Scientist: The target is the UPF0235 protein MBHS_01059 from Candidatus Venteria ishoeyi, or possibly one domain of it.

Target sequence: MLLQVQIQPRASRDEIVGEIATEQGPRLKIRITAPPIDGKANAHLRKLLAKIFGIAKTRIHIINGETSRNKRLRICAPKKLPEDIQKE

Starting nanobody: QVQLVESGGGSVQAGGSLRLSCAASGSTFIVLTYGWFRQAPGKEREGVAALSRIRGTTYYADSVKGRFTVSLDNAKNTVYLQMNSLKPEDTALYYCAASNAADLLPLIGNNANYWGQGTQVTVSA

In silico complex, binder last:
Amino acid sequence: MLLQVQIQPRASRDEIVGEIATEQGPRLKIRITAPPIDGKANAHLRKLLAKIFGIAKTRIHIINGETSRNKRLRICAPKKLPEDIQKE
Amino acid sequence: QVQLVESGGGSVQAGGSLRLSCAASGSTFIVLTYGWFRQAPGKEREGVAALSRIRGTTYYADSVKGRFTVSLDNAKNTVYLQMNSLKPEDTALYYCAASNAADLLPLIGNNANYWGQGTQVTVSA
């Protein structure tokens, strides 16, 4: 499964804001408490998404945007899917 | 969009039990926490119980601790409230609520993103 996100680091709480329109198309906006240091923000995001999808962190890969707030991820064998996402 | 539909309300004598269900539908992926609120006539709506789908944490109001249990069936997107040892003061309209936040504060502070229509619980002496 491919997932496009926009992260907001240094937020007061972890939160799924919802789908937003961006220049690269729709993205799921996610607030995270981690600082905007890419290693920490990326680790926090993978940990959060692992719990959301009910899978191990090793099944979550940032395939684009590792140093950007706009990221594209591959989620392998998720146990909980957004109802609007089709499997590929 | 998330829709919440409660069921399982009814009338019971004091000391009895009821199990409320709340079926969630729509974009349930973004829901990170679930809770139950209640409102008796002439009183403010109060948080009763809550749980995090991703952190495994729970909350119970002091008035229901040891008697009520909140649980989640992730596969069915259904939240339950098991109510044991019911008292007349538990009589209220019970609401299912849900939040996009990972922590339970929105469900403790009456600030949830999504609400059901409510199911009536009446406990007679």

Where is the binding site?

Colleague: It spans a loop carrying the target's R13 and D14, a strand with I16, a helix with K51, I52 and F53, and a loop around K80. Broadly, CDR3 lies along R13 to I16, CDR2 meets the helix, and CDR1 covers hydrophobic residues on both strand and helix. Numbering runs sequentially along each chain, with no antibody scheme. All structures here are computed, and each mutation's effect is inferred from how a model rates the interface, with nothing measured.

Scientist: What happens in the first trial, with T28P in CDR1 and R55Q in CDR2?

Colleague: The result is a better predicted binder, and becomes the parent sequence for what follows. The binder's T28 only grazes the target's K80, while R55 forms a salt bridge with the target's D14. Neither replacement has a lasting contact, but the pose shifts. The binder's I54 gains packing on the target's L48 and a backbone hydrogen bond to K51, and its P106 settles against R13. Its F29 loses the target's F53 and L81. Proline may stiffen CDR1, though neither mutation can be credited alone.

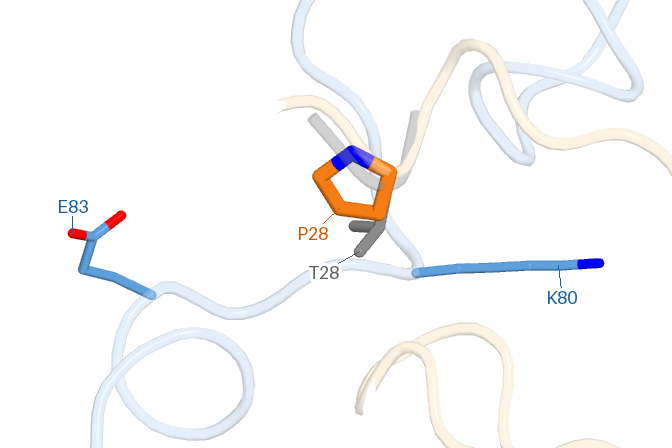
T28P near the target's K80 and E83, with the old side chain gray, the new one orange and target residues blue. Each close-up shows one of several predicted models, with close polar atoms joined by dashes; some don't hold up in repeat predictions, and the text doesn't count them.

Scientist: And F29W, also in CDR1?

Colleague: Tryptophan makes a better predicted binder, so it joins the parent sequence. In the shifted pose, phenylalanine merely brushes the target's L28 and I52. Tryptophan packs against both, and against F53, P82 and I85 too. Its larger ring system probably spans a hydrophobic patch too broad for phenylalanine.

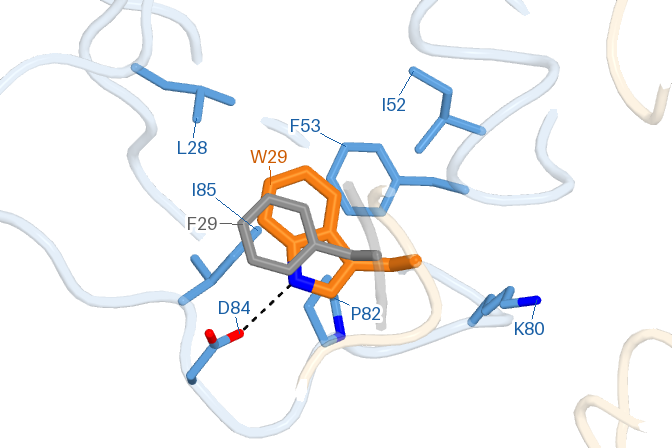
F29W among the target's L28, I52, F53, K80, P82, D84 and I85.

Scientist: What does Q55G do in CDR2?

Colleague: It is a far poorer predicted binder. Glutamine has no persistent contact with the target, yet with glycine the model cannot place the nanobody confidently. Lost contacts don't explain that. Perhaps glycine loosens the loop that presents the binder's R53 and I54.

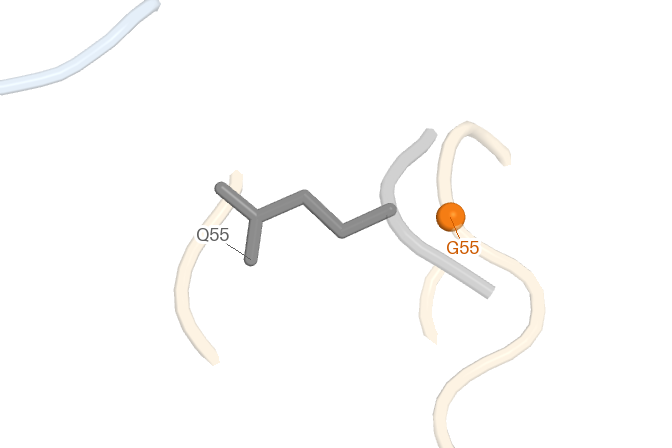
Q55G, with no target residue near enough to draw.

Scientist: How does A102V fare in CDR3?

Colleague: This variant is a much poorer predicted binder. Valine keeps alanine's packing and backbone hydrogen bond with the target's D14. Elsewhere, the binder's D103 stops packing on the target's R13, its I54 trades L48 for I52, and its R53 gains packing on K80. A branched side chain so close to the target may nudge the whole nanobody out of position.

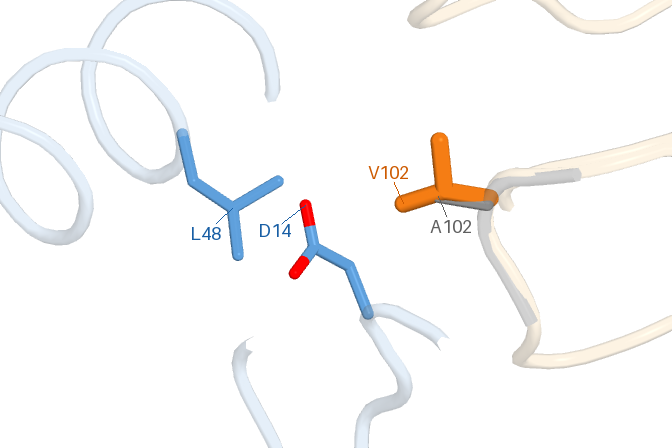
A102V with the target's D14 and L48.

Scientist: What about N100R, in the same loop?

Colleague: That gives a better predicted binder and is carried forward. Asparagine already packs on the target's I16 and pairs with it backbone to backbone. Arginine keeps both interactions and adds hydrogen bonds to the backbone of I16 and V17, although the binder's S27 loses its hydrogen bond to the target's D84. Arginine's reach and hydrogen bond donors seem to suit the exposed carbonyls of this strand, and no salt bridge is involved.

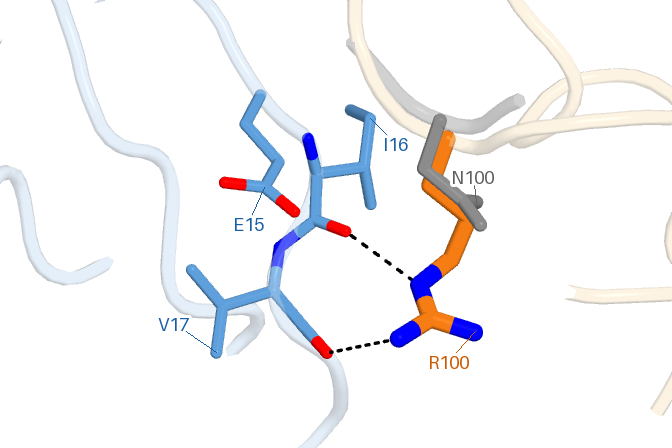
N100R beside the target's E15, I16 and V17.

Scientist: The next trial combines S27R and W29F in CDR1. How does it compare?

Colleague: Together they make a far poorer predicted binder. Serine only skims the target's D84, whereas arginine forms a salt bridge with E19. Phenylalanine keeps the target's L28 and F53 but gives up tryptophan's contacts with I52 and I85. The binder's R100 gains packing on V17, and its D103 loses packing on R13. I suspect the smaller ring, given the earlier gain from tryptophan, but this trial cannot separate the mutations.

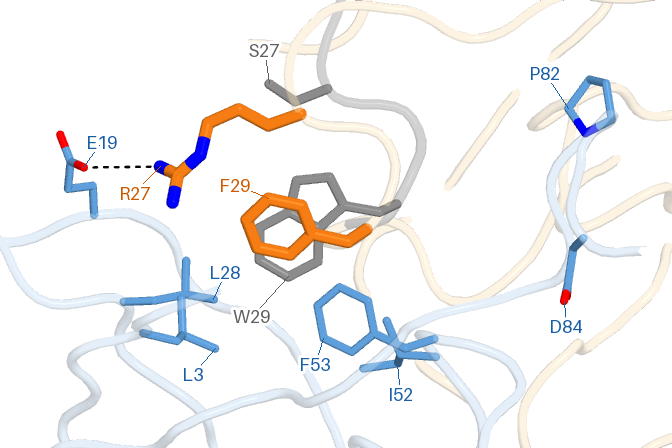
W29F and S27R with the target's L3, E19, L28, I52, F53, P82 and D84.

Scientist: And S27R paired with P28V?

Colleague: The pair is neither a better nor a poorer predicted binder, so the parent sequence stays. Arginine now forms salt bridges with the target's E19 and D84 and packs on D84. Valine, like proline, has no regular contact, and the binder's W29 adds packing on the target's I16. Salt bridges at an exposed edge may barely repay the cost of displacing water.

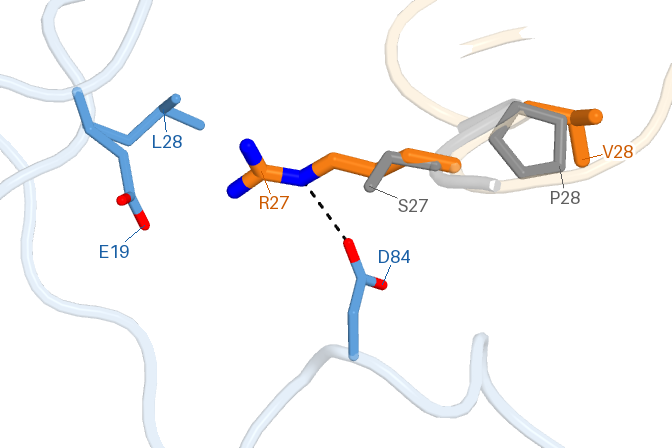
S27R and P28V near the target's E19, L28 and D84.

Scientist: What comes of L32Y in CDR1?

Colleague: Tyrosine leaves a much poorer predicted binder. Leucine packs between the target's I16 and I52, linking strand and helix, and the variant has no reliable pose. A rigid ring with a polar tip is plausibly too bulky for that hydrophobic space.

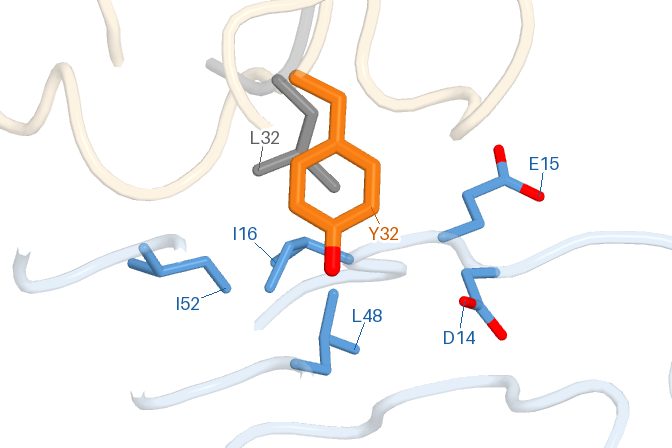
L32Y laid onto the parent sequence's pose, with the target's D14, E15, I16, L48 and I52.

Scientist: What does S27R do alone?

Colleague: It is about as good a predicted binder as the parent sequence, and is not kept. Arginine turns serine's glancing contact with the target's D84 into packing and a salt bridge, and the binder's W29 gains a hydrogen bond to D84. Extra contacts evidently need not help. This also points to W29F as the likely cause of the earlier pair's large drop.

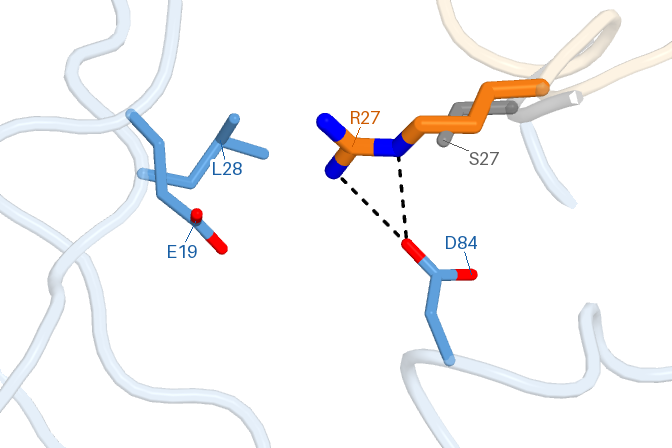
S27R with the target's E19, L28 and D84.

Scientist: How about I54L in CDR2?

Colleague: Leucine yields a far poorer predicted binder. Isoleucine packs on the target's L48 and K51 and makes a backbone hydrogen bond to K51. Leucine retains only the K51 packing, while the binder's S27 regains its hydrogen bond to the target's D84. The side chains are isomers, so shape probably matters here: branching next to the backbone may seat this residue against the helix.

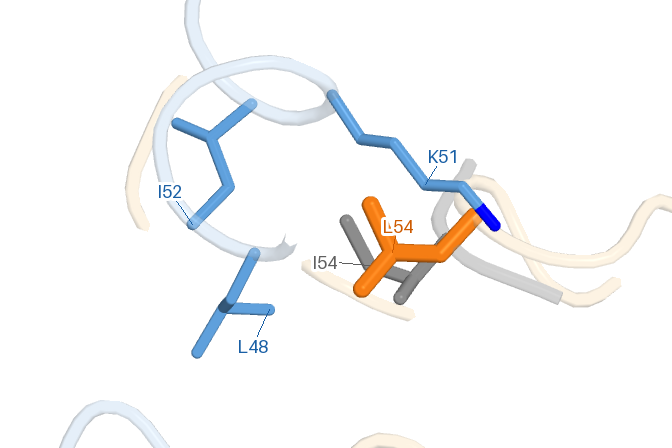
I54L against the target's L48, K51 and I52.

Scientist: And P28V by itself?

Colleague: It is an essentially unchanged predicted binder, and proline stays. Neither residue holds a contact with the target, though the binder's I54 picks up packing on the target's I52. Whatever this position contributes does not appear to require proline's ring.

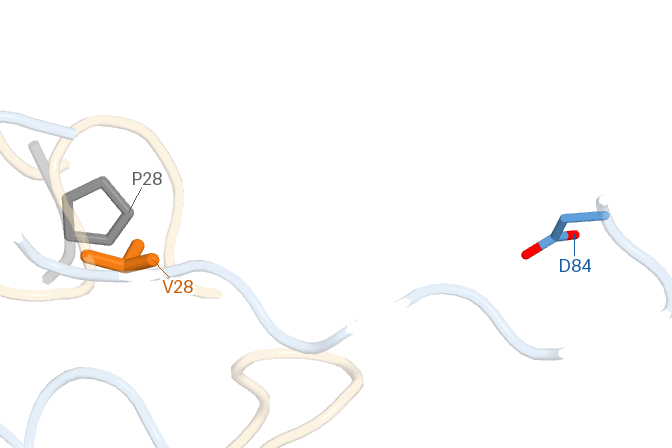
P28V near the target's D84.

Scientist: What does P106T do in CDR3?

Colleague: It makes a poorer predicted binder. Proline packs on the target's R13, which threonine hardly reaches, and the binder's R100 loses its hydrogen bond to the backbone of V17. Proline may both offer a nonpolar surface to R13 and hold CDR3 in shape.

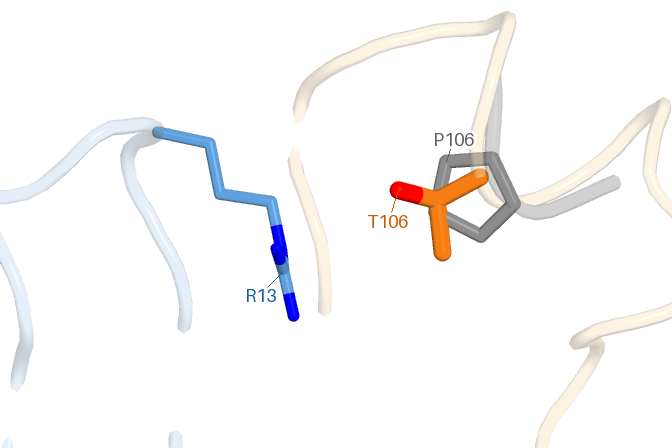
P106T beside the target's R13.

Scientist: And D103G, nearby?

Colleague: With glycine, the nanobody is a much poorer predicted binder. Aspartate packs on the target's R13 and forms a salt bridge with it, and glycine does neither. New packing by the binder's L32 on D14 and its A101 on R13 does not compensate. This charge pair looks like an anchor, although added loop flexibility could also contribute.

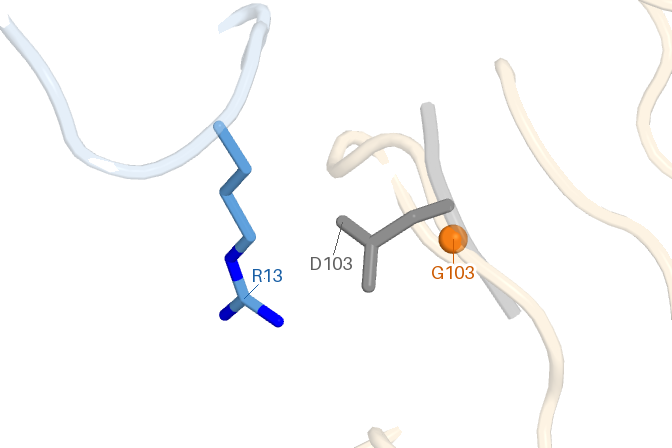
D103G with the target's R13.

Scientist: What happens when S27R comes with L105G in CDR3?

Colleague: The combination is a poorer predicted binder. Arginine here just grazes the target's L28, in place of serine's light touch on D84. Glycine loses leucine's faint contact with the target's R13. Since S27R alone is neutral, L105G is the likelier cause, perhaps through a floppier CDR3, but it is not tested separately.

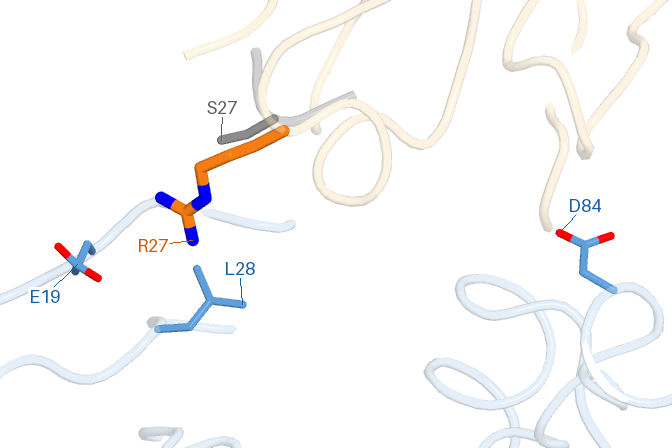
S27R from this trial, with the target's E19, L28 and D84.

Scientist: How does L107I fare in CDR3?

Colleague: It is a comparable predicted binder, and the parent sequence stands. Neither side chain engages the target consistently. Exchanging these isomers is costly at the binder's position 54, but here there is presumably no target surface to fit.

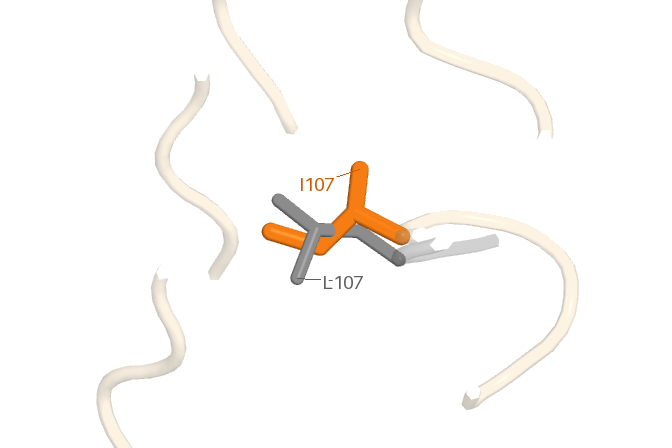
L107I, with no target residue close enough to show.

Scientist: What about P28D in CDR1?

Colleague: Aspartate gives a far poorer predicted binder. Proline has no stable contact to lose, yet the variant cannot be posed with confidence. Since valine is tolerated, losing the ring is an unlikely explanation. Repulsion from the target's nearby D84 is possible, but no contact confirms it.

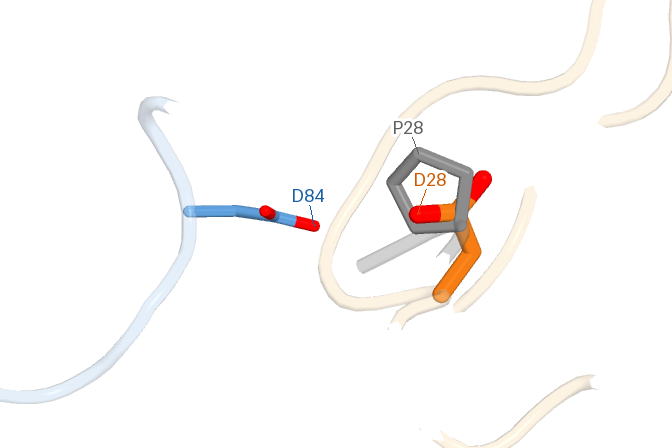
P28D laid onto the parent sequence's pose, near the target's D84.

Scientist: And G26N, in the same loop?

Colleague: That one is a poorer predicted binder. Glycine lightly touches the target's D84 and asparagine makes no lasting contact, while the binder's S27 gains a hydrogen bond to D84. These changes explain little. The loop may favor a backbone conformation that glycine adopts more easily.

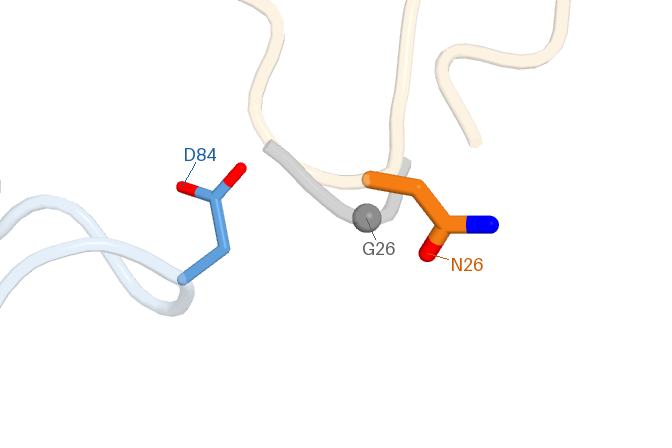
G26N near the target's D84.

Scientist: What does A102T do in CDR3?

Colleague: Threonine makes a poorer predicted binder. It keeps alanine's packing and backbone pairing with the target's D14, and adds a hydrogen bond to that residue's backbone. As with valine, however, the binder's I54 moves from the target's L48 to I52. Both branched residues seem to disturb the fit, and the extra hydrogen bond may explain why threonine costs less.

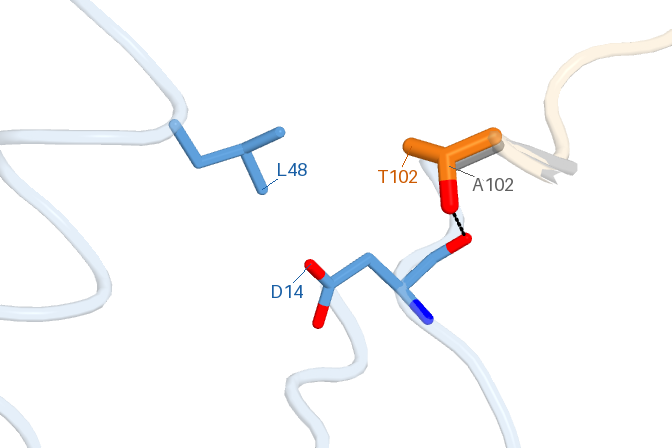
A102T with the target's D14 and L48.

Scientist: Which design comes out best overall?

Colleague: The one carrying T28P, F29W, R55Q and N100R. It is a far better predicted binder than the starting nanobody, though its modelled interface is only moderately confident.

Final sequence: QVQLVESGGGSVQAGGSLRLSCAASGSPWIVLTYGWFRQAPGKEREGVAALSRIQGTTYYADSVKGRFTVSLDNAKNTVYLQMNSLKPEDTALYYCAASRAADLLPLIGNNANYWGQGTQVTVSA

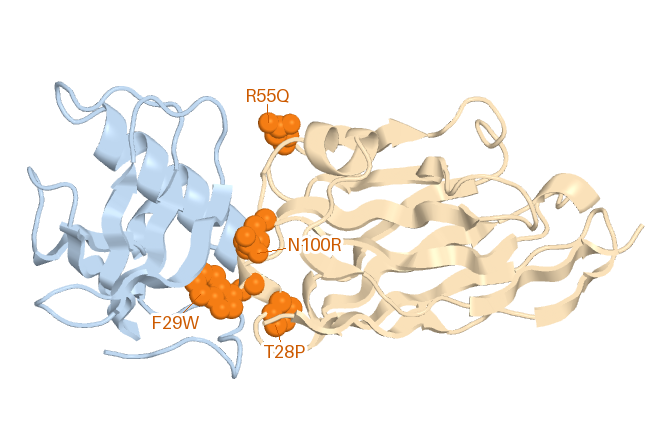
The whole final complex, with the target pale blue, the binder pale orange and side chains that differ from the start as orange spheres.

Scientist: So what does this target want from a binder?

Colleague: The predictions favor closely fitted hydrophobic side chains. The binder's W29 covers the target's L28, I52, F53 and I85, its I30 and L32 rest on I16, and L32 also reaches I52. Against the helix, the binder's I54 is preferred to leucine, and its R53 hydrogen bonds to the backbone of I52.

In CDR3, they favor a long hydrogen bond donor, R100, along the target's I16 and V17, and a small residue, A102, against D14. The binder's acidic D103 and rigid P106 both hold the target's R13.

They disfavor phenylalanine at the binder's position 29, tyrosine at 32, branched residues at 102, aspartate at 28 and asparagine at 26. Glycine fares badly at 55 and 103, and probably at 105. Adding salt bridges from position 27 brings no predicted benefit.